Editing a nanobody against a DUF523 domain-containing protein

The target is a DUF523 domain-containing protein from Candidatus Thiosymbion oneisti.

Target sequence, possibly a single domain: MRVCTFGDGPAVPCVLPQVRVGVSACLLGQRVRFDGGHKRDDFLTGSLADFLELVPVCPEMGIGMGVPRPPIRLVGAPERPRALGVDDATLDVTEQLLSFARQCVSFRGDISGYILKQDSPSCGMKGVKVHDPEGKTADRRGIGIFARVLMEARPLLPVVEETWLKDPVLCAGFLTRVLAYHSLRACPAYDCSTADTNA

Starting nanobody, numbered sequentially along the chain: QVQLQESGGGLVQPGGSLRLSCAASGSSIPPFLMGWYRQAPGKQREQVATISIEAYINYADSVKGRFTISRDNAKNTVYLQMNSLKPEDTAVYYCNALFLDEEEGPSKSWGQGTQVTVSS

Predicted complex (target, then binder):
Amino acid sequence: MRVCTFGDGPAVPCVLPQVRVGVSACLLGQRVRFDGGHKRDDFLTGSLADFLELVPVCPEMGIGMGVPRPPIRLVGAPERPRALGVDDATLDVTEQLLSFARQCVSFRGDISGYILKQDSPSCGMKGVKVHDPEGKTADRRGIGIFARVLMEARPLLPVVEETWLKDPVLCAGFLTRVLAYHSLRACPAYDCSTADTNA
Amino acid sequence: QVQLQESGGGLVQPGGSLRLSCAASGSSIPPFLMGWYRQAPGKQREQVATISIEAYINYADSVKGRFTISRDNAKNTVYLQMNSLKPEDTAVYYCNALFLDEEEGPSKSWGQGTQVTVSS
Repeated sequence: MRVCTFGDGPAVPCVLPQVRVGVSACLLGQRVRFDGGHKRDDFLTGSLADFLELVPVCPEMGIGMGVPRPPIRLVGAPERPRALGVDDATLDVTEQLLSFARQCVSFRGDISGYILKQDSPSCGMKGVKVHDPEGKTADRRGIGIFARVLMEARPLLPVVEETWLKDPVLCAGFLTRVLAYHSLRACPAYDCSTADTNA
Repeated sequence: QVQLQESGGGLVQPGGSLRLSCAASGSSIPPFLMGWYRQAPGKQREQVATISIEAYINYADSVKGRFTISRDNAKNTVYLQMNSLKPEDTAVYYCNALFLDEEEGPSKSWGQGTQVTVSS
């Protein structure tokens, strides 16, 4: 039994939340893609859901873009791209996506990992297409805006794309990191409101 | 095909103890993740305890301090020691295991369940 303590008071049993993992909502079968589709992943919904609480996340819905919505793409320098409308470059949702991601970092400390949709301009972890300003060519060294904020703010937070989980070795590594990360946050010192962030 | 067989259920008085076992067959590797779940009549199935191959453990709040999960990887078996049993623990208990085999890929299976009844 894990026991938490607060100063000189009596020991208090730790209340561990179920292990929570954020998942790009389309991978859970939610019809939240720009065109109303989904990319339901049977391993996530049929197997991992028995062991983990899978929390859907869709940054584009989270900033109010709706379904259907104009598709977006990354434009500019791969290290600092803008998220612009594919058909209307005056549609620029970069700051809204950054703000959403920062809010998730600040307020969803209960999440112990993320499984993100590859190639997404918000969720892709690597190899995301970034177009030049004229839209003629693309570099594939980009990172989705949501994914970048998560990984930069929480370097120990396990984050993978769904395709990694097809390899049993990579899947085992990810799940081990998730469970380890969850265990580190089970102590009251980590969960105390007086234990400020950035400490 | 992987099969899970639970055993150890039964009728016990409040305050008593039972030890559940879940043995896996049809796999040459130990399960990566193993869990005990329970379902009382008219209720949703709930997670009771889980254990990873690296021994990361999680318990439901309602059983902390009373139940202990453990595993024997050589026998592909997981155990649930249930002490200080209460009538609220009455349920069918199920085992669930996730295998991550490099050659055969991932597989996951439920057991058939074993009844635990706590009644005076």

All structures and binding outcomes here are computed predictions, with no measurements behind them.

The first variant carries E54L in the binder's CDR2 and is predicted to bind far worse than the starting design, which remains the parent sequence. Binder E54 only grazes target T176, yet with leucine there the model cannot place the nanobody with confidence. So slight a contact does not explain the loss, though a hydrophobic side chain may be unwelcome at this polar edge.

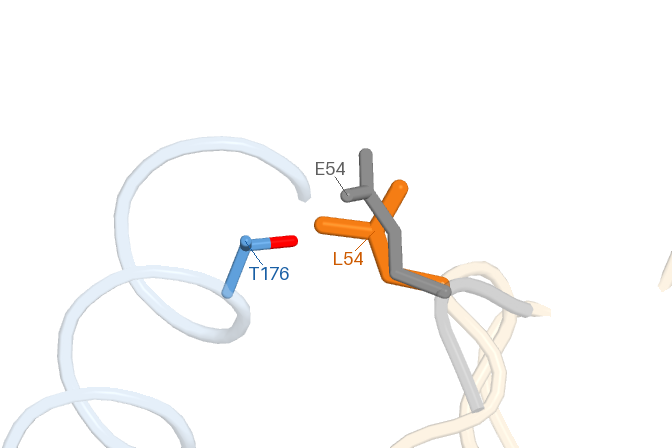
E54L is overlaid on the parent's pose near target T176, with the old side chain gray, the new one orange and the target blue. Throughout, dashed lines are the polar contacts of just the one model drawn; the text counts only contacts that most of the models share.

E102T, in CDR3, is predicted to improve binding. The glutamate rests against target V169, whereas the threonine makes no lasting contact. The gains appear next door: binder L100 now packs against target F43 and L175, and binder D101 against target P168. A shorter, uncharged residue may let the loop settle closer to this hydrophobic surface. E102T joins the parent sequence.

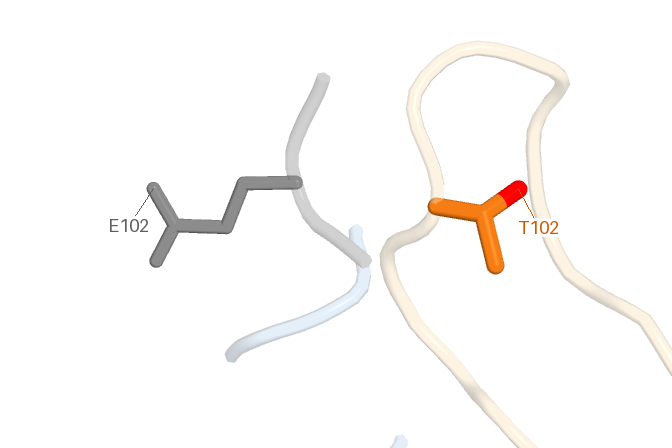
E102T is shown with the old binder overlaid on the new pose and no target residue near enough to draw.

Combining F32M in CDR1 with S52D and Y56V in CDR2 leaves predicted binding about the same, and the edits are not kept. Binder M32 covers target A172 and L175 as the phenylalanine does. Binder V56 holds target L179 and A180 but gives up T176, which hydrogen-bonds to binder D52. Among other adjustments, binder N58 switches its hydrogen bond from target H182 to S183, and binder L100 leaves target L175. Gains and losses may cancel.

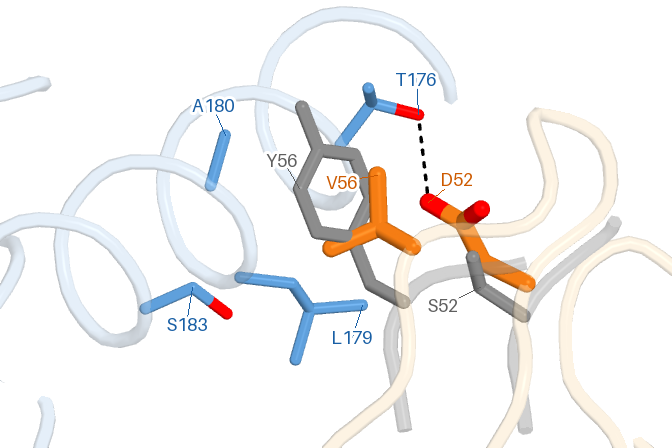
Y56V and S52D are shown with target T176, L179, A180 and S183.

With S52T alone, the nanobody is far less likely to bind, by the model. The serine merely brushes target L179, while the threonine packs against it. However, the pose shifts, breaking the hydrogen bond from binder N58 to target H182 and separating binder L100 from target F43. The added methyl group may act as a wedge, making a local contact at the expense of distant ones. The parent sequence keeps S52.

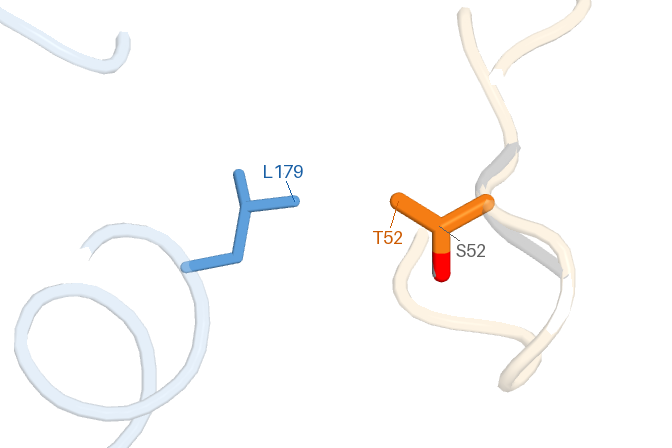
S52T appears beside target L179, with the old binder overlaid on the new pose.

N96D, in CDR3, is predicted to destabilize the complex greatly. Binder N96 hydrogen-bonds to target D50 and lies against F51. The aspartate keeps neither contact, and the nanobody adopts a different pose. Although similar in shape, aspartate replaces a hydrogen-bond donor with a negative charge, so repulsion from target D50 is a likely cause. The asparagine stays.

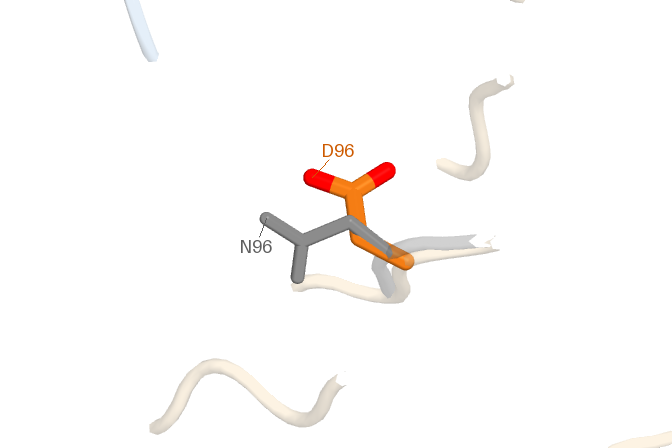
N96D is shown with the old binder overlaid on the new pose and no target residue within drawing range.

The CDR3 edit L98W is expected to reduce affinity sharply and is dropped. The leucine sits against target F51, and with tryptophan no reliable binding pose emerges. Both side chains are hydrophobic, which suggests a problem of size or shape: the broad, rigid indole probably cannot fit where leucine does.

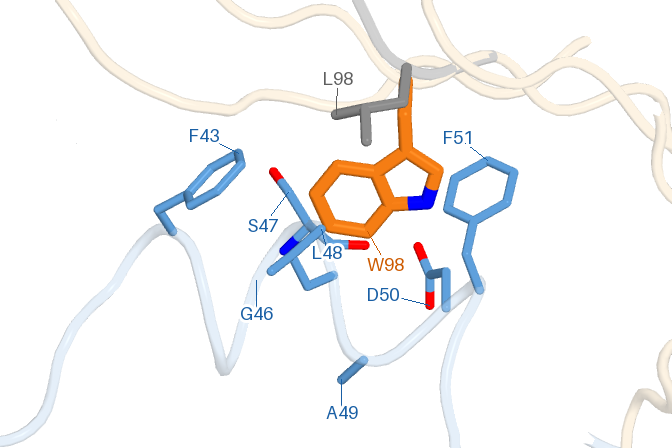
L98W is overlaid on the parent's pose among target residues including F43, S47, D50 and F51.

K108S, also in CDR3, makes little difference to predicted binding. The lysine lies along target S47, D50 and F51 and forms a salt bridge with D50. Serine instead hydrogen-bonds to target S47 through both backbone and side chain. Binder N96 loses its hydrogen bond to target D50, and binder L98 replaces L100 against target F43. The salt bridge thus seems dispensable when other contacts compensate. The parent sequence retains K108.

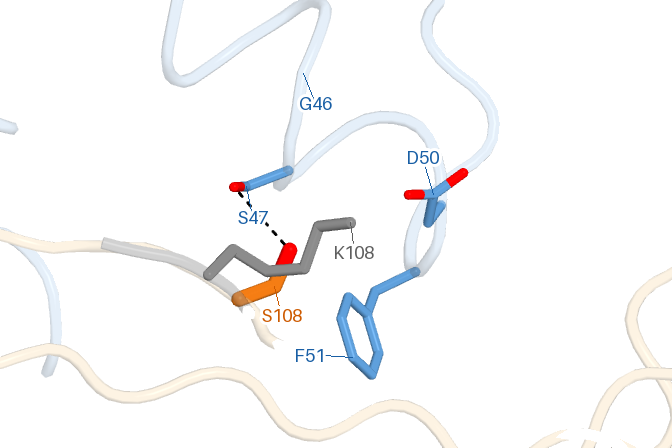
K108S is shown with target G46, S47, D50 and F51.

The variant with N58S in CDR2 is predicted to bind worse and is set aside. Binder N58 hydrogen-bonds to target H182, whereas the shorter serine only skims target L16, P17 and Q18. Binder Y59 picks up target V15, but binder W110 loses its packing against target D50. Serine may be too short to reach the target helix around H182 and S183.

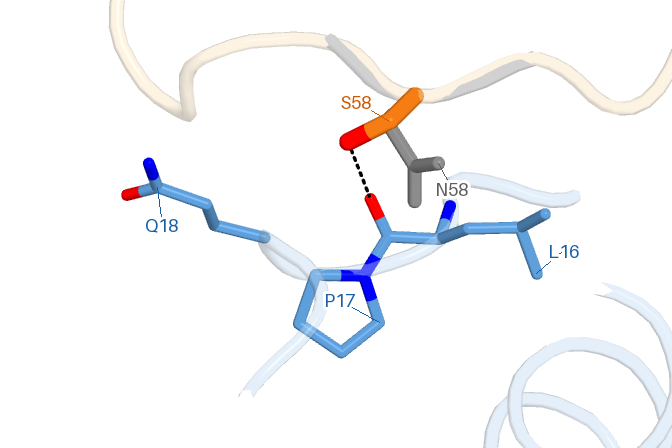
N58S appears with target L16, P17 and Q18, with the old binder overlaid on the new pose.

Together, M34T, Y59D and K108Y, one in each CDR, are predicted to impair binding severely. Binder M34 and Y59 have only glancing contacts with target F51 and P17, respectively, and their replacements have no steady partner. The nanobody docks differently, with its Y108 away from target D50 and faintly touching M61 and G62. The damage cannot be assigned to a single edit, and none is kept.

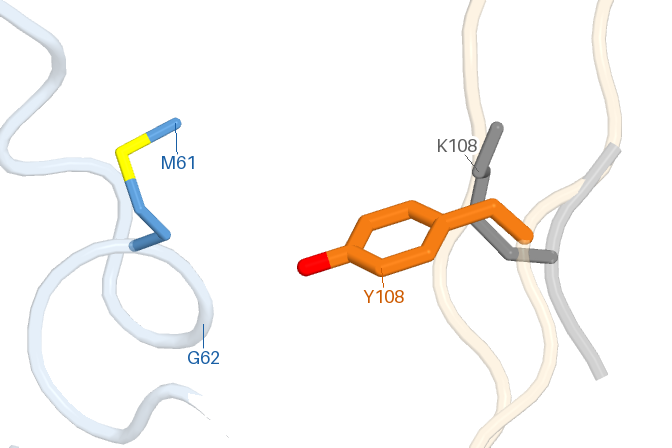
K108Y appears with target M61 and G62, with the old binder overlaid on the new pose.

A variant bearing N58H in CDR2 with A97Y and D101V in CDR3 is much less likely to bind, by the model. Binder H58 trades the hydrogen bond to target H182 for bonds to the backbone of target L16 and P17, and packs against P17 and Q18. Binder Y97 still only grazes target F51, and binder V101 still meets target P168. These contacts do not account for so large a loss. The parent sequence is unchanged.

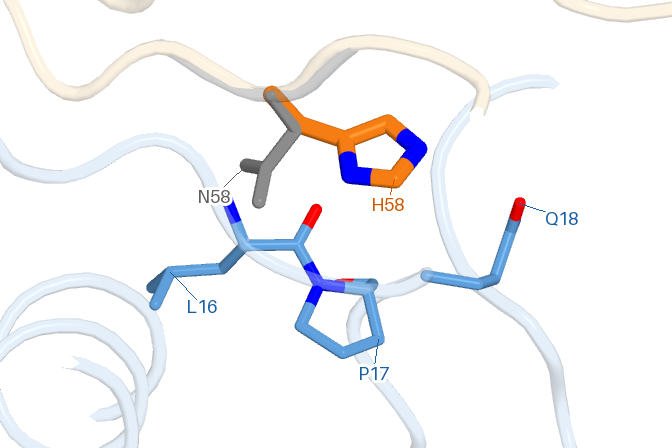
N58H is drawn beside target L16, P17 and Q18, with the old binder overlaid on the new pose.

A97I on its own is expected to leave affinity essentially unchanged. Alanine and isoleucine both make only marginal contact with target F51, so the extra hydrophobic bulk apparently adds nothing to the interface. The edit is not carried forward.

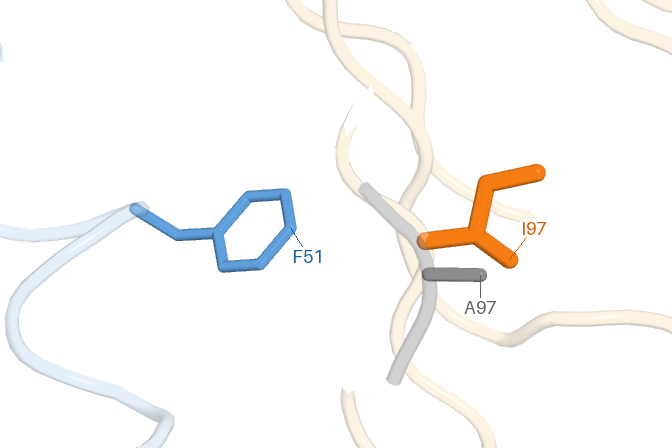
A97I is shown beside target F51.

L33S in CDR1, with P106A and K108I in CDR3, is predicted to destabilize the complex severely. In the parent sequence, L33 packs against target F51, P106 against target F43, and K108 pairs with target D50. The variant has no dependable pose and is discarded. Stripping cover from both target phenylalanines while removing the salt bridge may be too much at once, though the separate effects are unknown.

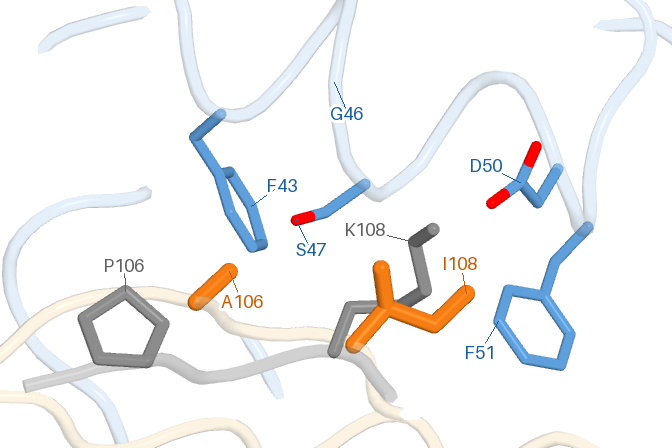
K108I and P106A are overlaid on the parent's pose with target F43, G46, S47, D50 and F51.

With K108R, the nanobody is predicted to bind far worse, so lysine stays. Arginine preserves the positive charge, yet the contacts with target S47, D50 and F51 disappear, and in a different pose it hydrogen-bonds to the backbone of target M61. Since serine is tolerated here, fit probably matters more than charge, and the wide guanidinium group may not suit the space.

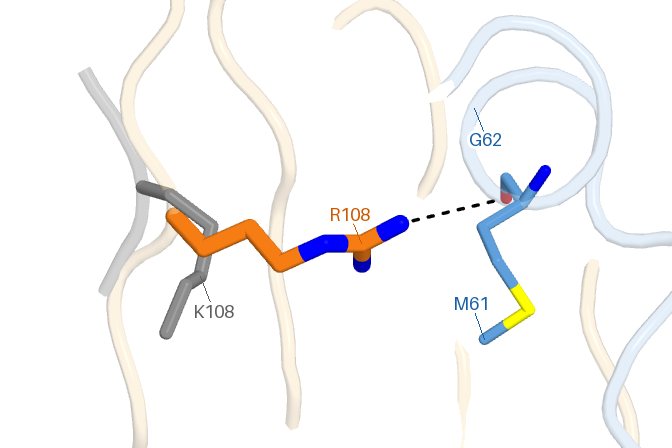
K108R is drawn beside target M61 and G62, with the old binder overlaid on the new pose.

E54G and A55G in CDR2, combined with F99D in CDR3, are expected to reduce affinity greatly. Binder E54 scarcely reaches target T176, and binder A55 and F99 have no consistent target contact, yet the model finds no convincing pose for the variant. Lost contacts cannot explain this. Adjacent glycines might loosen CDR2, or the new charge might disturb CDR3. None of these edits is retained.

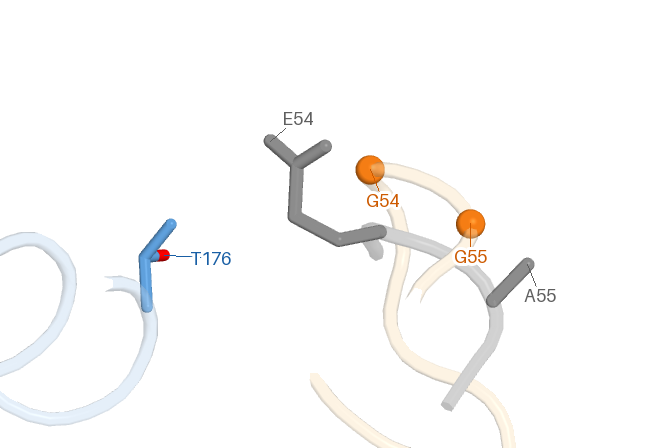
E54G and A55G are shown with target T176.

E54D neither improves nor impairs predicted binding appreciably, and the parent sequence keeps E54. The aspartate turns a faint contact with target T176 into a hydrogen bond, without evident benefit. Set beside the leucine variant and the glycine-containing one, this suggests that an acidic, or at least polar, side chain suits the position.

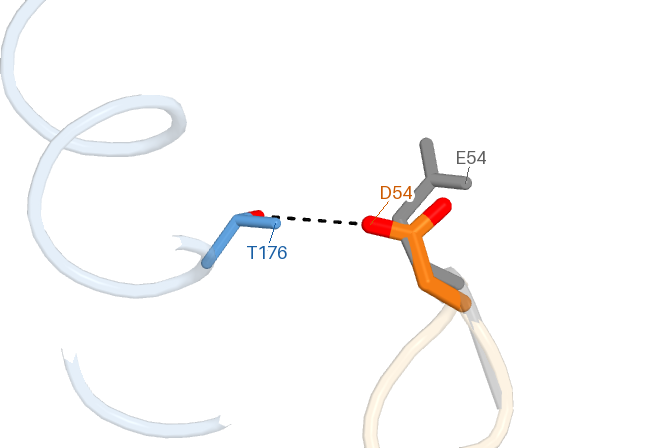
E54D is shown beside target T176.

F32N and L33F in CDR1, together with L98Y in CDR3, make binding far less likely, by the model, and are not kept. In the parent sequence, F32 covers target A172 and L175, while both leucines meet target F51. The variant cannot be placed reliably. Asparagine may be too polar for its patch, and the new rings may crowd target F51, as suspected for L98W, but these effects cannot be separated.

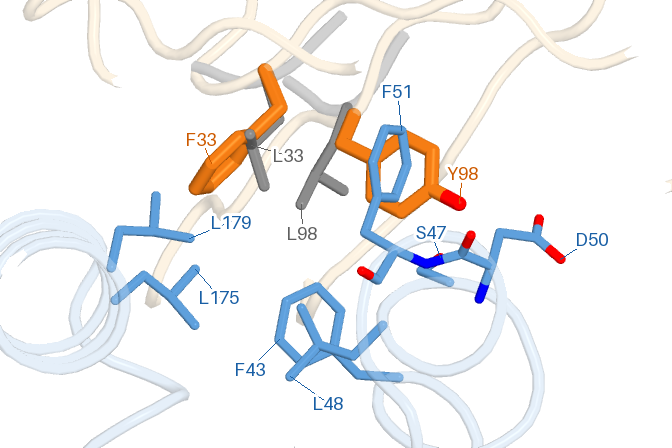
L33F and L98Y are overlaid on the parent's pose among target residues including F43, F51, L175 and L179.

Y56I in CDR2, with F99L and S107G in CDR3, is expected to enhance affinity, and this variant becomes the parent sequence. Binder I56 gives up target T176 but keeps L179 and A180, natural partners for an aliphatic side chain. Binder position 99 still has no steady contact, and binder G107 comes just within reach of target F43 and S47.

Farther away, binder framework residues Q44 and E46 now pack against target L16, and binder R45 forms a backbone-to-backbone hydrogen bond with it. Target D50 loses its backbone hydrogen bond with binder Q47 and its packing against binder K108. The benefit may come from closer seating of the framework against the target loop, but no single edit can take the credit.

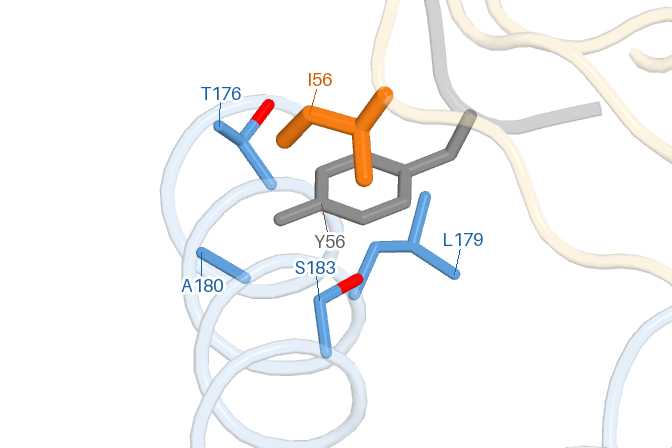
Y56I is shown with target T176, L179, A180 and S183.

The best design overall carries Y56I, F99L, E102T and S107G. It is predicted to bind far better than the starting nanobody, and its interface is modelled with confidence.

Final sequence: QVQLQESGGGLVQPGGSLRLSCAASGSSIPPFLMGWYRQAPGKQREQVATISIEAIINYADSVKGRFTISRDNAKNTVYLQMNSLKPEDTAVYYCNALLLDTEEGPGKSWGQGTQVTVSS

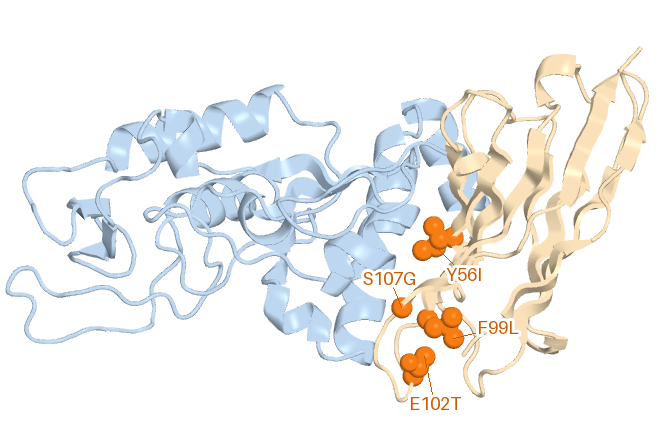
The whole final complex shows the target in pale blue and the binder in pale orange, with side chains that differ from the start as orange spheres.

Against this target, the predictions favor well-fitted hydrophobic side chains on the helical surface. Binder L33, L98, L100 and P106 between them cover target F43 and F51, binder F32 and L100 meet target A172 and L175, and binder I56 lies on target L179 and A180. Around this core, they favor hydrogen-bond donors for target D50, supplied by binder Y37, N96 and W110, with lysine or serine at binder position 108. Binder framework residues 44 to 47 extend the interface along the target loop around L16.

On the binder's periphery, the predictions favor an acidic residue at 54, asparagine over serine at 58, and threonine over glutamate at 102. They argue against a negative charge at 96, a large aromatic ring at 98, arginine at 108, threonine at 52 and leucine at 54. Even a conservative edit can move the whole modelled pose, so an added contact is best judged by what happens to the rest of the interface.